# Nanobody substitutions against a Bacteroidota PIN domain protein

The target is a PIN domain protein from Bacteroidota.

Target sequence: MKQKVFADTNVMVDLLAHRVPFYEAAMRLFSLADRGECTIVVSALSFSTTAYLLERKLNYEDLSLVLRQFASIVEIASVDERTVRKSLSATSGFRDIEDAMQHYAALQTGCDAIVTRNVKDFTQADIPVYTPDEFLAKEV

Starting nanobody sequence: QLQLVESGGGLVQAGGSMRLSCAASGTGRVLIGGWHRQAPGKQRELVAKIYISSTEYDDSVKGRFTISRDNTKNTVYLQMNSLKVEDTAVYYCAASDSIFGFQVYWGQGTQVTVSS

Folding the sequences together gives this model.
């Protein structure tokens, strides 16, 4: 059975910015989606954050190309009024609003797990949370 | 789709410097670039790679070689300093217009000869 997992913004950035030592695990994770072996969901917010981080290194055309290639292998969770309101109502459990928004997006899209380098930031999550390496070990 | 043309090779004395260029043409943009080399009787080996924001080097060239690129010219460079006779090889440019490196294009190669 294919799993559906949510990847947080940092995992996306690890891949696209080639952040050592995290790049290899991110590459292996997203390669699963490219091969159709799992479905990976990212938030629409992750694209904005990633674009902000990469625009210092790439002109607009190259950045757009990189993001289009990435978008072709992932499912994108929308951000609407409901997403925001649900995230704000759960602030007692999360220290970062963006993390709360990502958690809600993972639930609303039916993800089986969250994949993040910062597992401690998702201790309040209602579904399993793995690092990329932990998730990849389970897929063996 | 990329077509790659290397230039800048030739003869150089040991201890000297040389810069290789790899001009990419076609409809694609270089997202991953690299240089490989093949010495006589040896297998082609990686020399350096360049990604969006990072580089990798073979240990034999660290501190002596620098890979770089010019996105406006769709061109990858290899600056080679402190050249040694063992750096003598045909140098090949490799590049991909995919963030995953699935499609790799190759140049025809340029000879670098380091004399003692």
């Amino acid at each position: 059975m294919k799993q559906k997992v949510f990847a947080d913004t940092n995992v996306m950035v690890d891949l696209l910015a080639h952040r050592v030592p995290f790049y290899e695990a991110a590459m292996r994770l997203f390669s699963l989606a490219d091969r159709g072996e799992c479905t990976i969901v990212v938030s629409a917010l992750s694209f904005s954050t990633t674009a902000y981080l990469l625009e210092r290194k790439l002109n607009y055309e190259d950045l757009s190309l990189v993001l289009r290639q990435f978008a072709s292998i992932v499912e994108i969770a929308s951000v609407d009024e409901r997403t925001v309101r649900k995230s704000l109502s759960a602030t007692s459990g999360f220290r970062d609003i963006e993390d709360a928004m990502q958690h809600y997006a993972a639930l609303q899209t039916g993800c089986d797990a969250i994949v993040t380098r910062n597992v401690k930031d998702f201790t309040q999550a209602d579904i399993p949370v793995y690092t990329p390496d932990e998730f990849l070990a389970k897929e063996v | 789709q990329l077509q790659l043309v290397e230039s800048g090779g030739g003869l150089v004395q040991a201890g000297g410097s040389m810069r290789l260029s790899c001009a990419a043409s076609g409809t694609g943009r270089v997202l991953i670039g690299g240089w490989h080399r093949q010495a006589p009787g040896k297998q082609r080996e990686l020399v350096a790679k360049i990604y969006i924001s990072s580089t990798e080097y073979d240990d034999s060239v660290k501190g002596r070689f620098t890979i770089s690129r010019d996105n406006t010219k769709n061109t990858v460079y290899l600056q080679m300093n402190s050249l040694k006779v063992e750096d003598t090889a045909v140098y090949y440019c490799a590049a991909s217009d995919s963030i995953f490196g699935f499609q790799v294009y190759w140049g025809q190669g340029t000879q670098v000869t380091v004399s003692s």

All structures and binding effects here are model predictions, not measurements, and experiments might show something different.

## CDR1 and the helix at target D62

The first step, R29→Y in the binder's CDR1 (numbered sequentially along the chain), appears in the model to impair binding. The arginine makes a salt bridge with target D62 and lies against target L65, whereas the tyrosine cannot be placed with any certainty. A neutral ring cannot replace the charge pairing, which is the likely cost. The starting design remains the template, the best design so far, on which the next substitution is made.

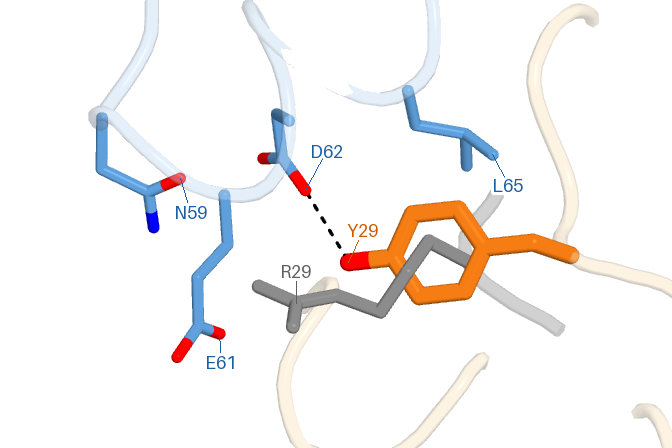
R29→Y, with the old side chain in gray, the new one in orange, and target N59, E61, D62 and L65 in blue. Here and below, any dashes link polar atoms that lie close in one sampled model; a bond that most other predictions lack is treated as absent in the text.

## CDR2 between target A17 and L58

The thing to know about S53→V is that it is predicted to strengthen the interaction. The serine hydrogen-bonds to the backbone of target A17. Valine gives up that bond and nestles among target A17, L54, K57 and L58. Counting the lysine's aliphatic stem, this is a largely nonpolar patch, so covering it probably repays the lost bond.

Elsewhere, binder I52 picks up target L16, binder F100 reaches target D34, and binder F102 trades target D34 for M27. The V53 variant becomes the template.

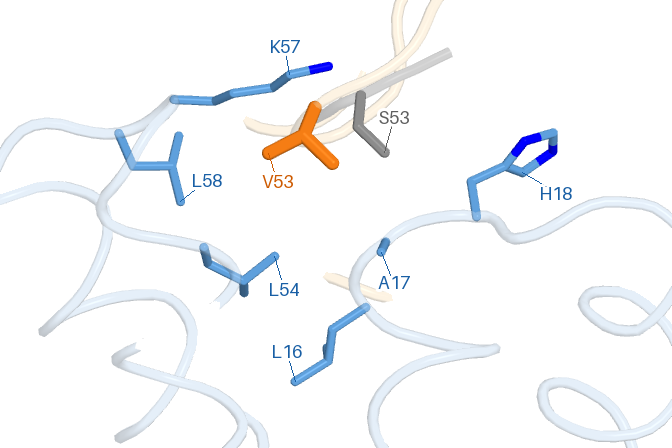
S53→V, shown with target L16, A17, H18, L54, K57 and L58.

Computed against this template, V53→L comes out negative for binding. Leucine still touches target A17, L54 and K57 but misses L58. Binder I52 also parts from target L16, and framework N71 loses its hydrogen bond and packing with target D62. The longer side chain may prop the loop away from a surface that compact, beta-branched valine fits closely. Valine stays.

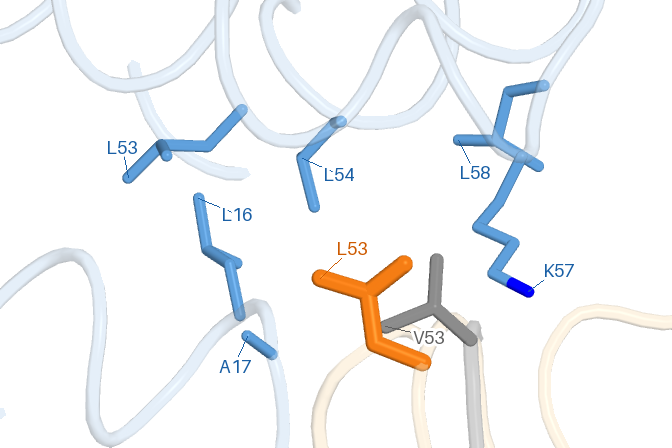
V53→L in the binder, shown with the target's L16, A17, L53, L54, K57 and L58.

## CDR3 and the helices carrying target D34 and Q69

Taken alone, F100→Y is predicted to bind less tightly than the template. The phenylalanine sits against target L15, F30, D34 and I73. Tyrosine keeps all of these, adds target M27, and makes a hydrogen bond from its backbone to target Y23, so the contacts alone do not explain the loss. One possibility is that a hydroxyl is costly to bury in this mostly hydrophobic pocket. The substitution is dropped.

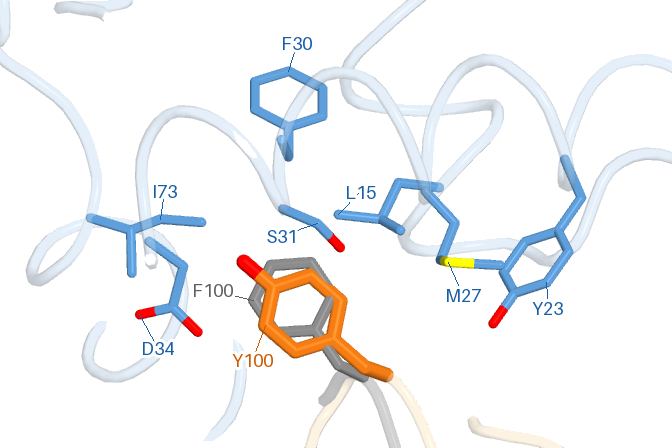
F100→Y, shown with target L15, Y23, M27, F30, S31, D34 and I73.

With D97→N in place, the binder is expected to bind about as before. Either residue hydrogen-bonds to target Q69 through its backbone, so swapping the carboxylate for an amide leaves that link intact. A salt bridge also appears between binder R29 and target E61, without evident benefit. The template keeps D97.

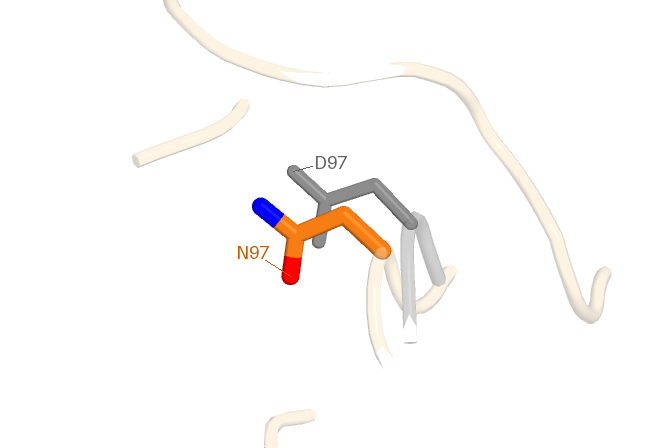
D97→N, with no target residue close enough to be drawn.

Engineered into the template, F102→L roughly preserves predicted binding. The phenylalanine rests on target M27 and S31, while leucine finds no lasting partner on the target. That the ring can go at so little cost suggests its packing on this helix contributes little. The template is unchanged.

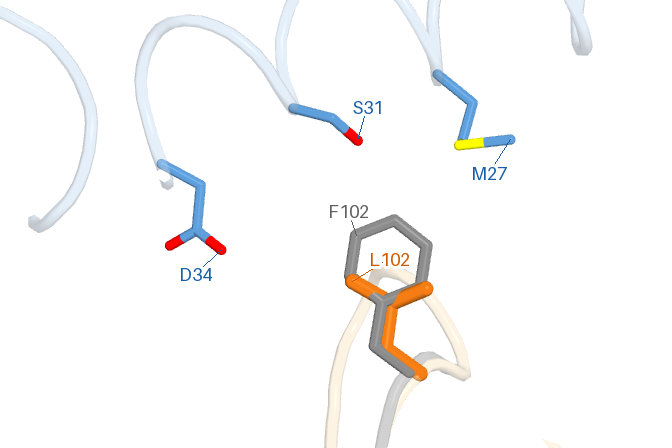
F102→L, shown with target M27, S31 and D34.

I99→L appears to impair binding in the model. Isoleucine fits against target L16, V66, Q69 and F70, and its backbone hydrogen-bonds to Q69. Leucine loses both that bond and the V66 contact, and binder L31 comes away from V66 too. Since the two side chains are isomers, the likely issue is shape: branching at the beta carbon may fill this site better and help position the backbone. I99 is retained.

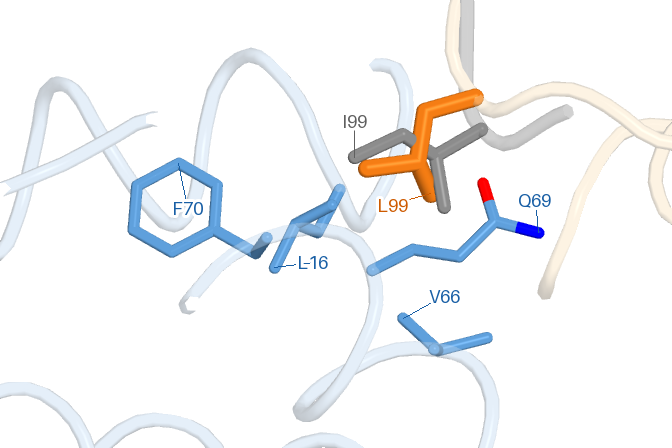
I99→L, shown with target L16, V66, Q69 and F70.

## CDR2 at target H18 and Y23

The point about Y51→H is that it weakens the modelled interaction. The tyrosine hydrogen-bonds to H18, in a target loop, and leans on both H18 and the target's helical Y23. Histidine keeps the bond and the packing at H18 but no longer touches Y23. The smaller, more polar ring seems to do only part of the job, and the template keeps Y51.

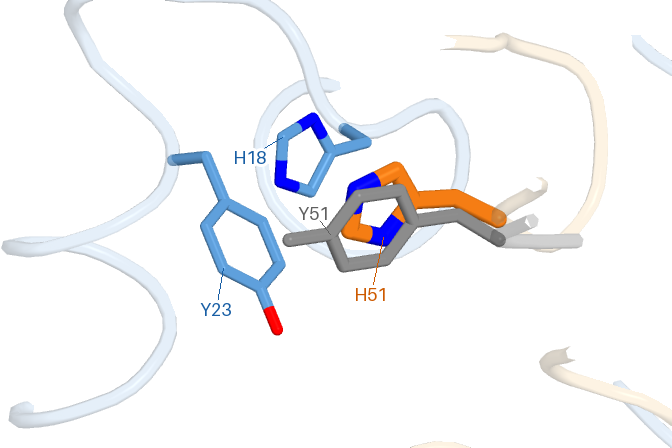
Y51→H, shown with target H18 and Y23.

Computed against the template, Y51→S is strongly negative for binding. Serine has a hydroxyl too, but on so short a side chain it holds no stable contact with the target. The effect spreads: binder I52 loses target L16 and V66, and binder L31 also loses V66. The ring may therefore help seat its neighbours as well as make its own contacts. Serine is not carried forward.

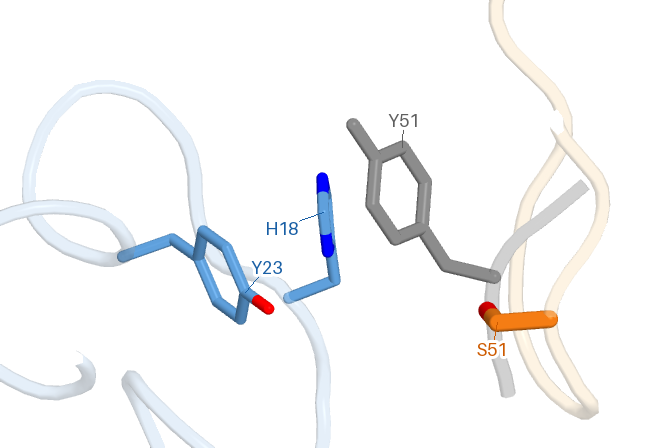
Y51→S, shown with target H18 and Y23.

## CDR3 beside target D34 and Q69

On its own, F102→K is expected to bind more tightly than the template. The ring's contacts with target M27 and S31 give way to a salt bridge with target D34, and binder F100 now touches M27. Leucine here shed the same ring contacts with no clear effect, so the gain plausibly comes from placing a positive charge by the aspartate. K102 joins V53 in the template.

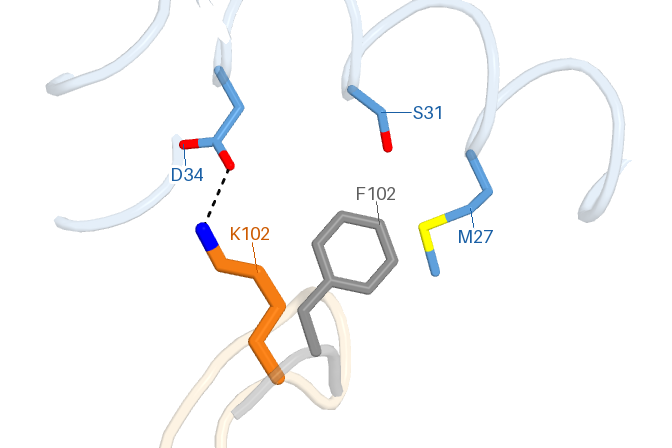
F102→K, shown with target M27, S31 and D34.

When D97→N is made again, now alongside K102, predicted binding stays about where it was. The backbone hydrogen bond to target Q69 persists, and nothing else shifts. The charge at binder position 97 seems to matter little in either background, and the aspartate remains.

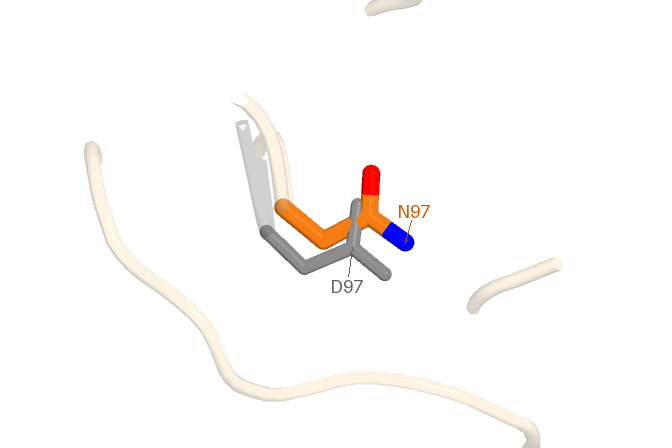
D97→N in the K102 template, with no target residue near enough to be drawn.

## CDR2 from target H18 to L58

Built into the template, Y51→L loosens predicted binding. Leucine still lies against target H18, but its side chain cannot hydrogen-bond to it, and the contact with target Y23 goes. Binder S54 loses its own hydrogen bond to H18 as well. Hydrophobic bulk alone appears insufficient beside this histidine, so the tyrosine stays.

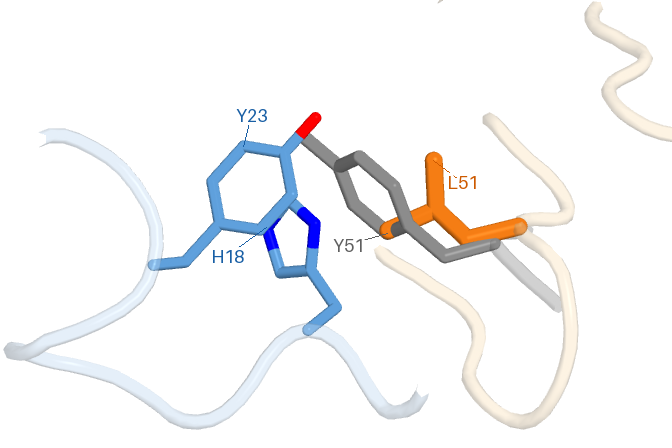
Y51→L, shown with target H18 and Y23.

V53→W appears to impair modelled binding severely. In this template, valine touches target A17, L54, K57 and L58, and its backbone hydrogen-bonds to K57. Tryptophan reaches the target's L53 but gives up L58 and the backbone bond. Binder Y51 also loses its hydrogen bond to target H18, while binder I52 and N71 separate from target L16 and D62, respectively.

This resembles an exaggerated version of the leucine step at this position, and suggests that the site has little room for anything larger than valine. V53 is kept.

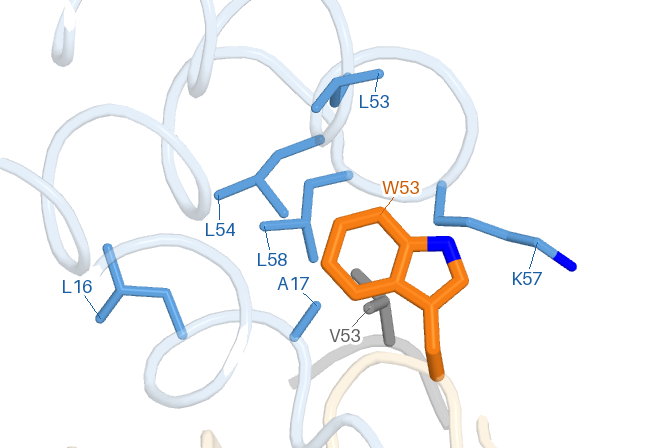
V53→W in the binder, shown with the target's L16, A17, L53, L54, K57 and L58.

What matters about Y51→Q is that it is predicted to weaken the interaction. Glutamine touches target H18, but its amide does not reproduce the tyrosine's hydrogen bond. Target Y23 is left behind, and the bond from binder S54 to H18 disappears. A flexible polar side chain thus gives the same pattern as leucine, hinting that a rigid ring helps aim the hydrogen bond. The template is unchanged.

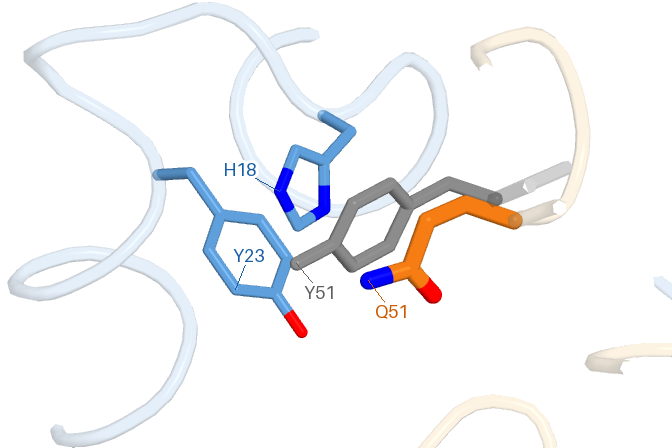
Y51→Q, shown with target H18 and Y23.

## CDR3 in the pocket at target F30

Compared with the template, F100→L computes as positive for binding. Leucine keeps the phenylalanine's contacts with target L15, F30, D34 and I73 but lets go of M27, and binder L31 loses target V66. Those losses do not account for a gain. Given that the larger, more polar tyrosine fares worse than phenylalanine, the pocket may simply take a smaller aliphatic side chain with less strain. L100 enters the template.

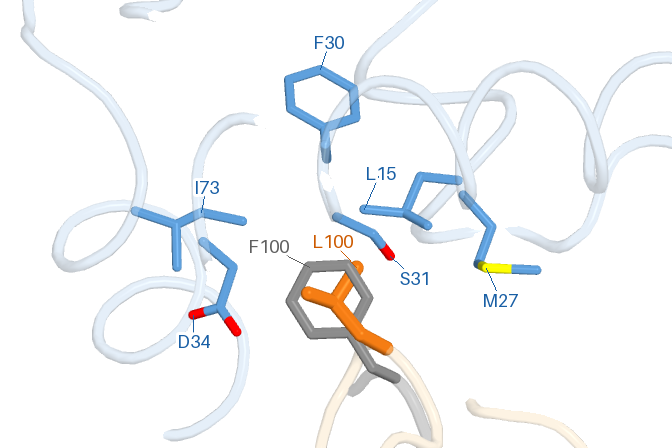
F100→L, shown with target L15, M27, F30, S31, D34 and I73.

## CDR2 and the target's H18 loop

Taken alone, Y51→G is predicted to bind far less tightly than the template. Without a side chain, the hydrogen bond to target H18 and the packing on target H18 and Y23 all vanish. No other contacts change, which suggests that the tyrosine's own interactions matter a great deal, though glycine's flexibility could add to the cost. Y51 stays.

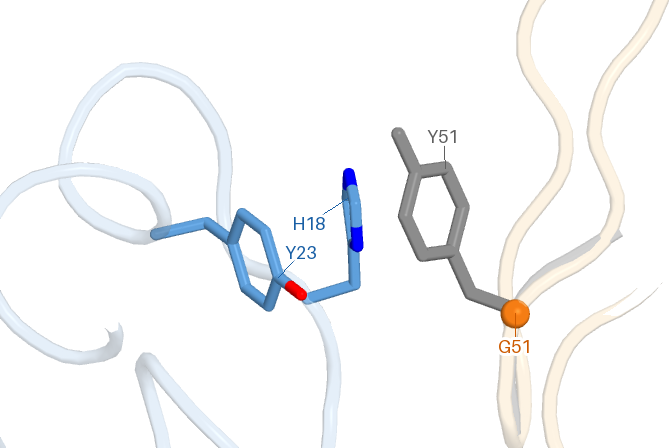
Y51→G, shown with target H18 and Y23.

## The whole interface

The best design of the series is S53→V/F100→L/F102→K. It is predicted to bind far better than the starting nanobody, and its interface is modelled with confidence.

Final sequence: QLQLVESGGGLVQAGGSMRLSCAASGTGRVLIGGWHRQAPGKQRELVAKIYIVSTEYDDSVKGRFTISRDNTKNTVYLQMNSLKVEDTAVYYCAASDSILGKQVYWGQGTQVTVSS

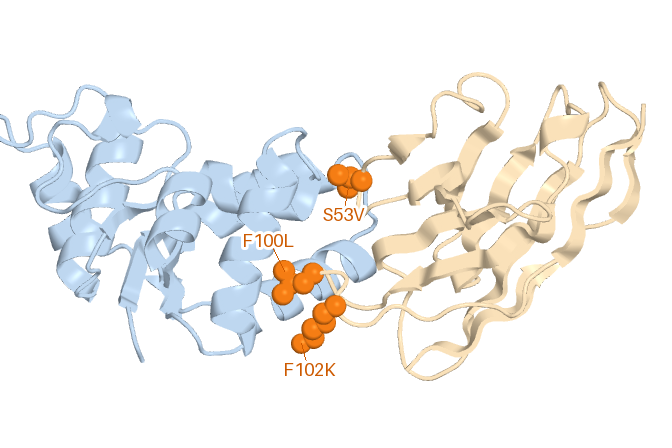
The whole final complex, with the target in pale blue, the binder in pale orange, and the side chains that differ from the start as orange spheres.

In CDR2, the predictions favor tyrosine at position 51, spanning target H18 and Y23. Replacements that keep only H18 fare worse, and those that reach neither fare far worse. Position 53 suits a compact hydrophobe, with valine preferred to serine, leucine and especially tryptophan. Binder I52 adds nonpolar packing, binder S54 and E56 hydrogen-bond to target H18, and framework N71 to target D62, though no step tests these directly.

In CDR3, the predictions favor aliphatic side chains of particular shapes: isoleucine over leucine at 99, and leucine over phenylalanine or tyrosine at 100. Position 97 works through its backbone and accepts aspartate or asparagine. Positive charges are favored opposite the target's aspartates, with binder R29 at target D62 and binder K102 at target D34. The changes to avoid, by these predictions, are shrinking 51, enlarging 53, moving the branch at 99, and putting tyrosine at 29 or 100.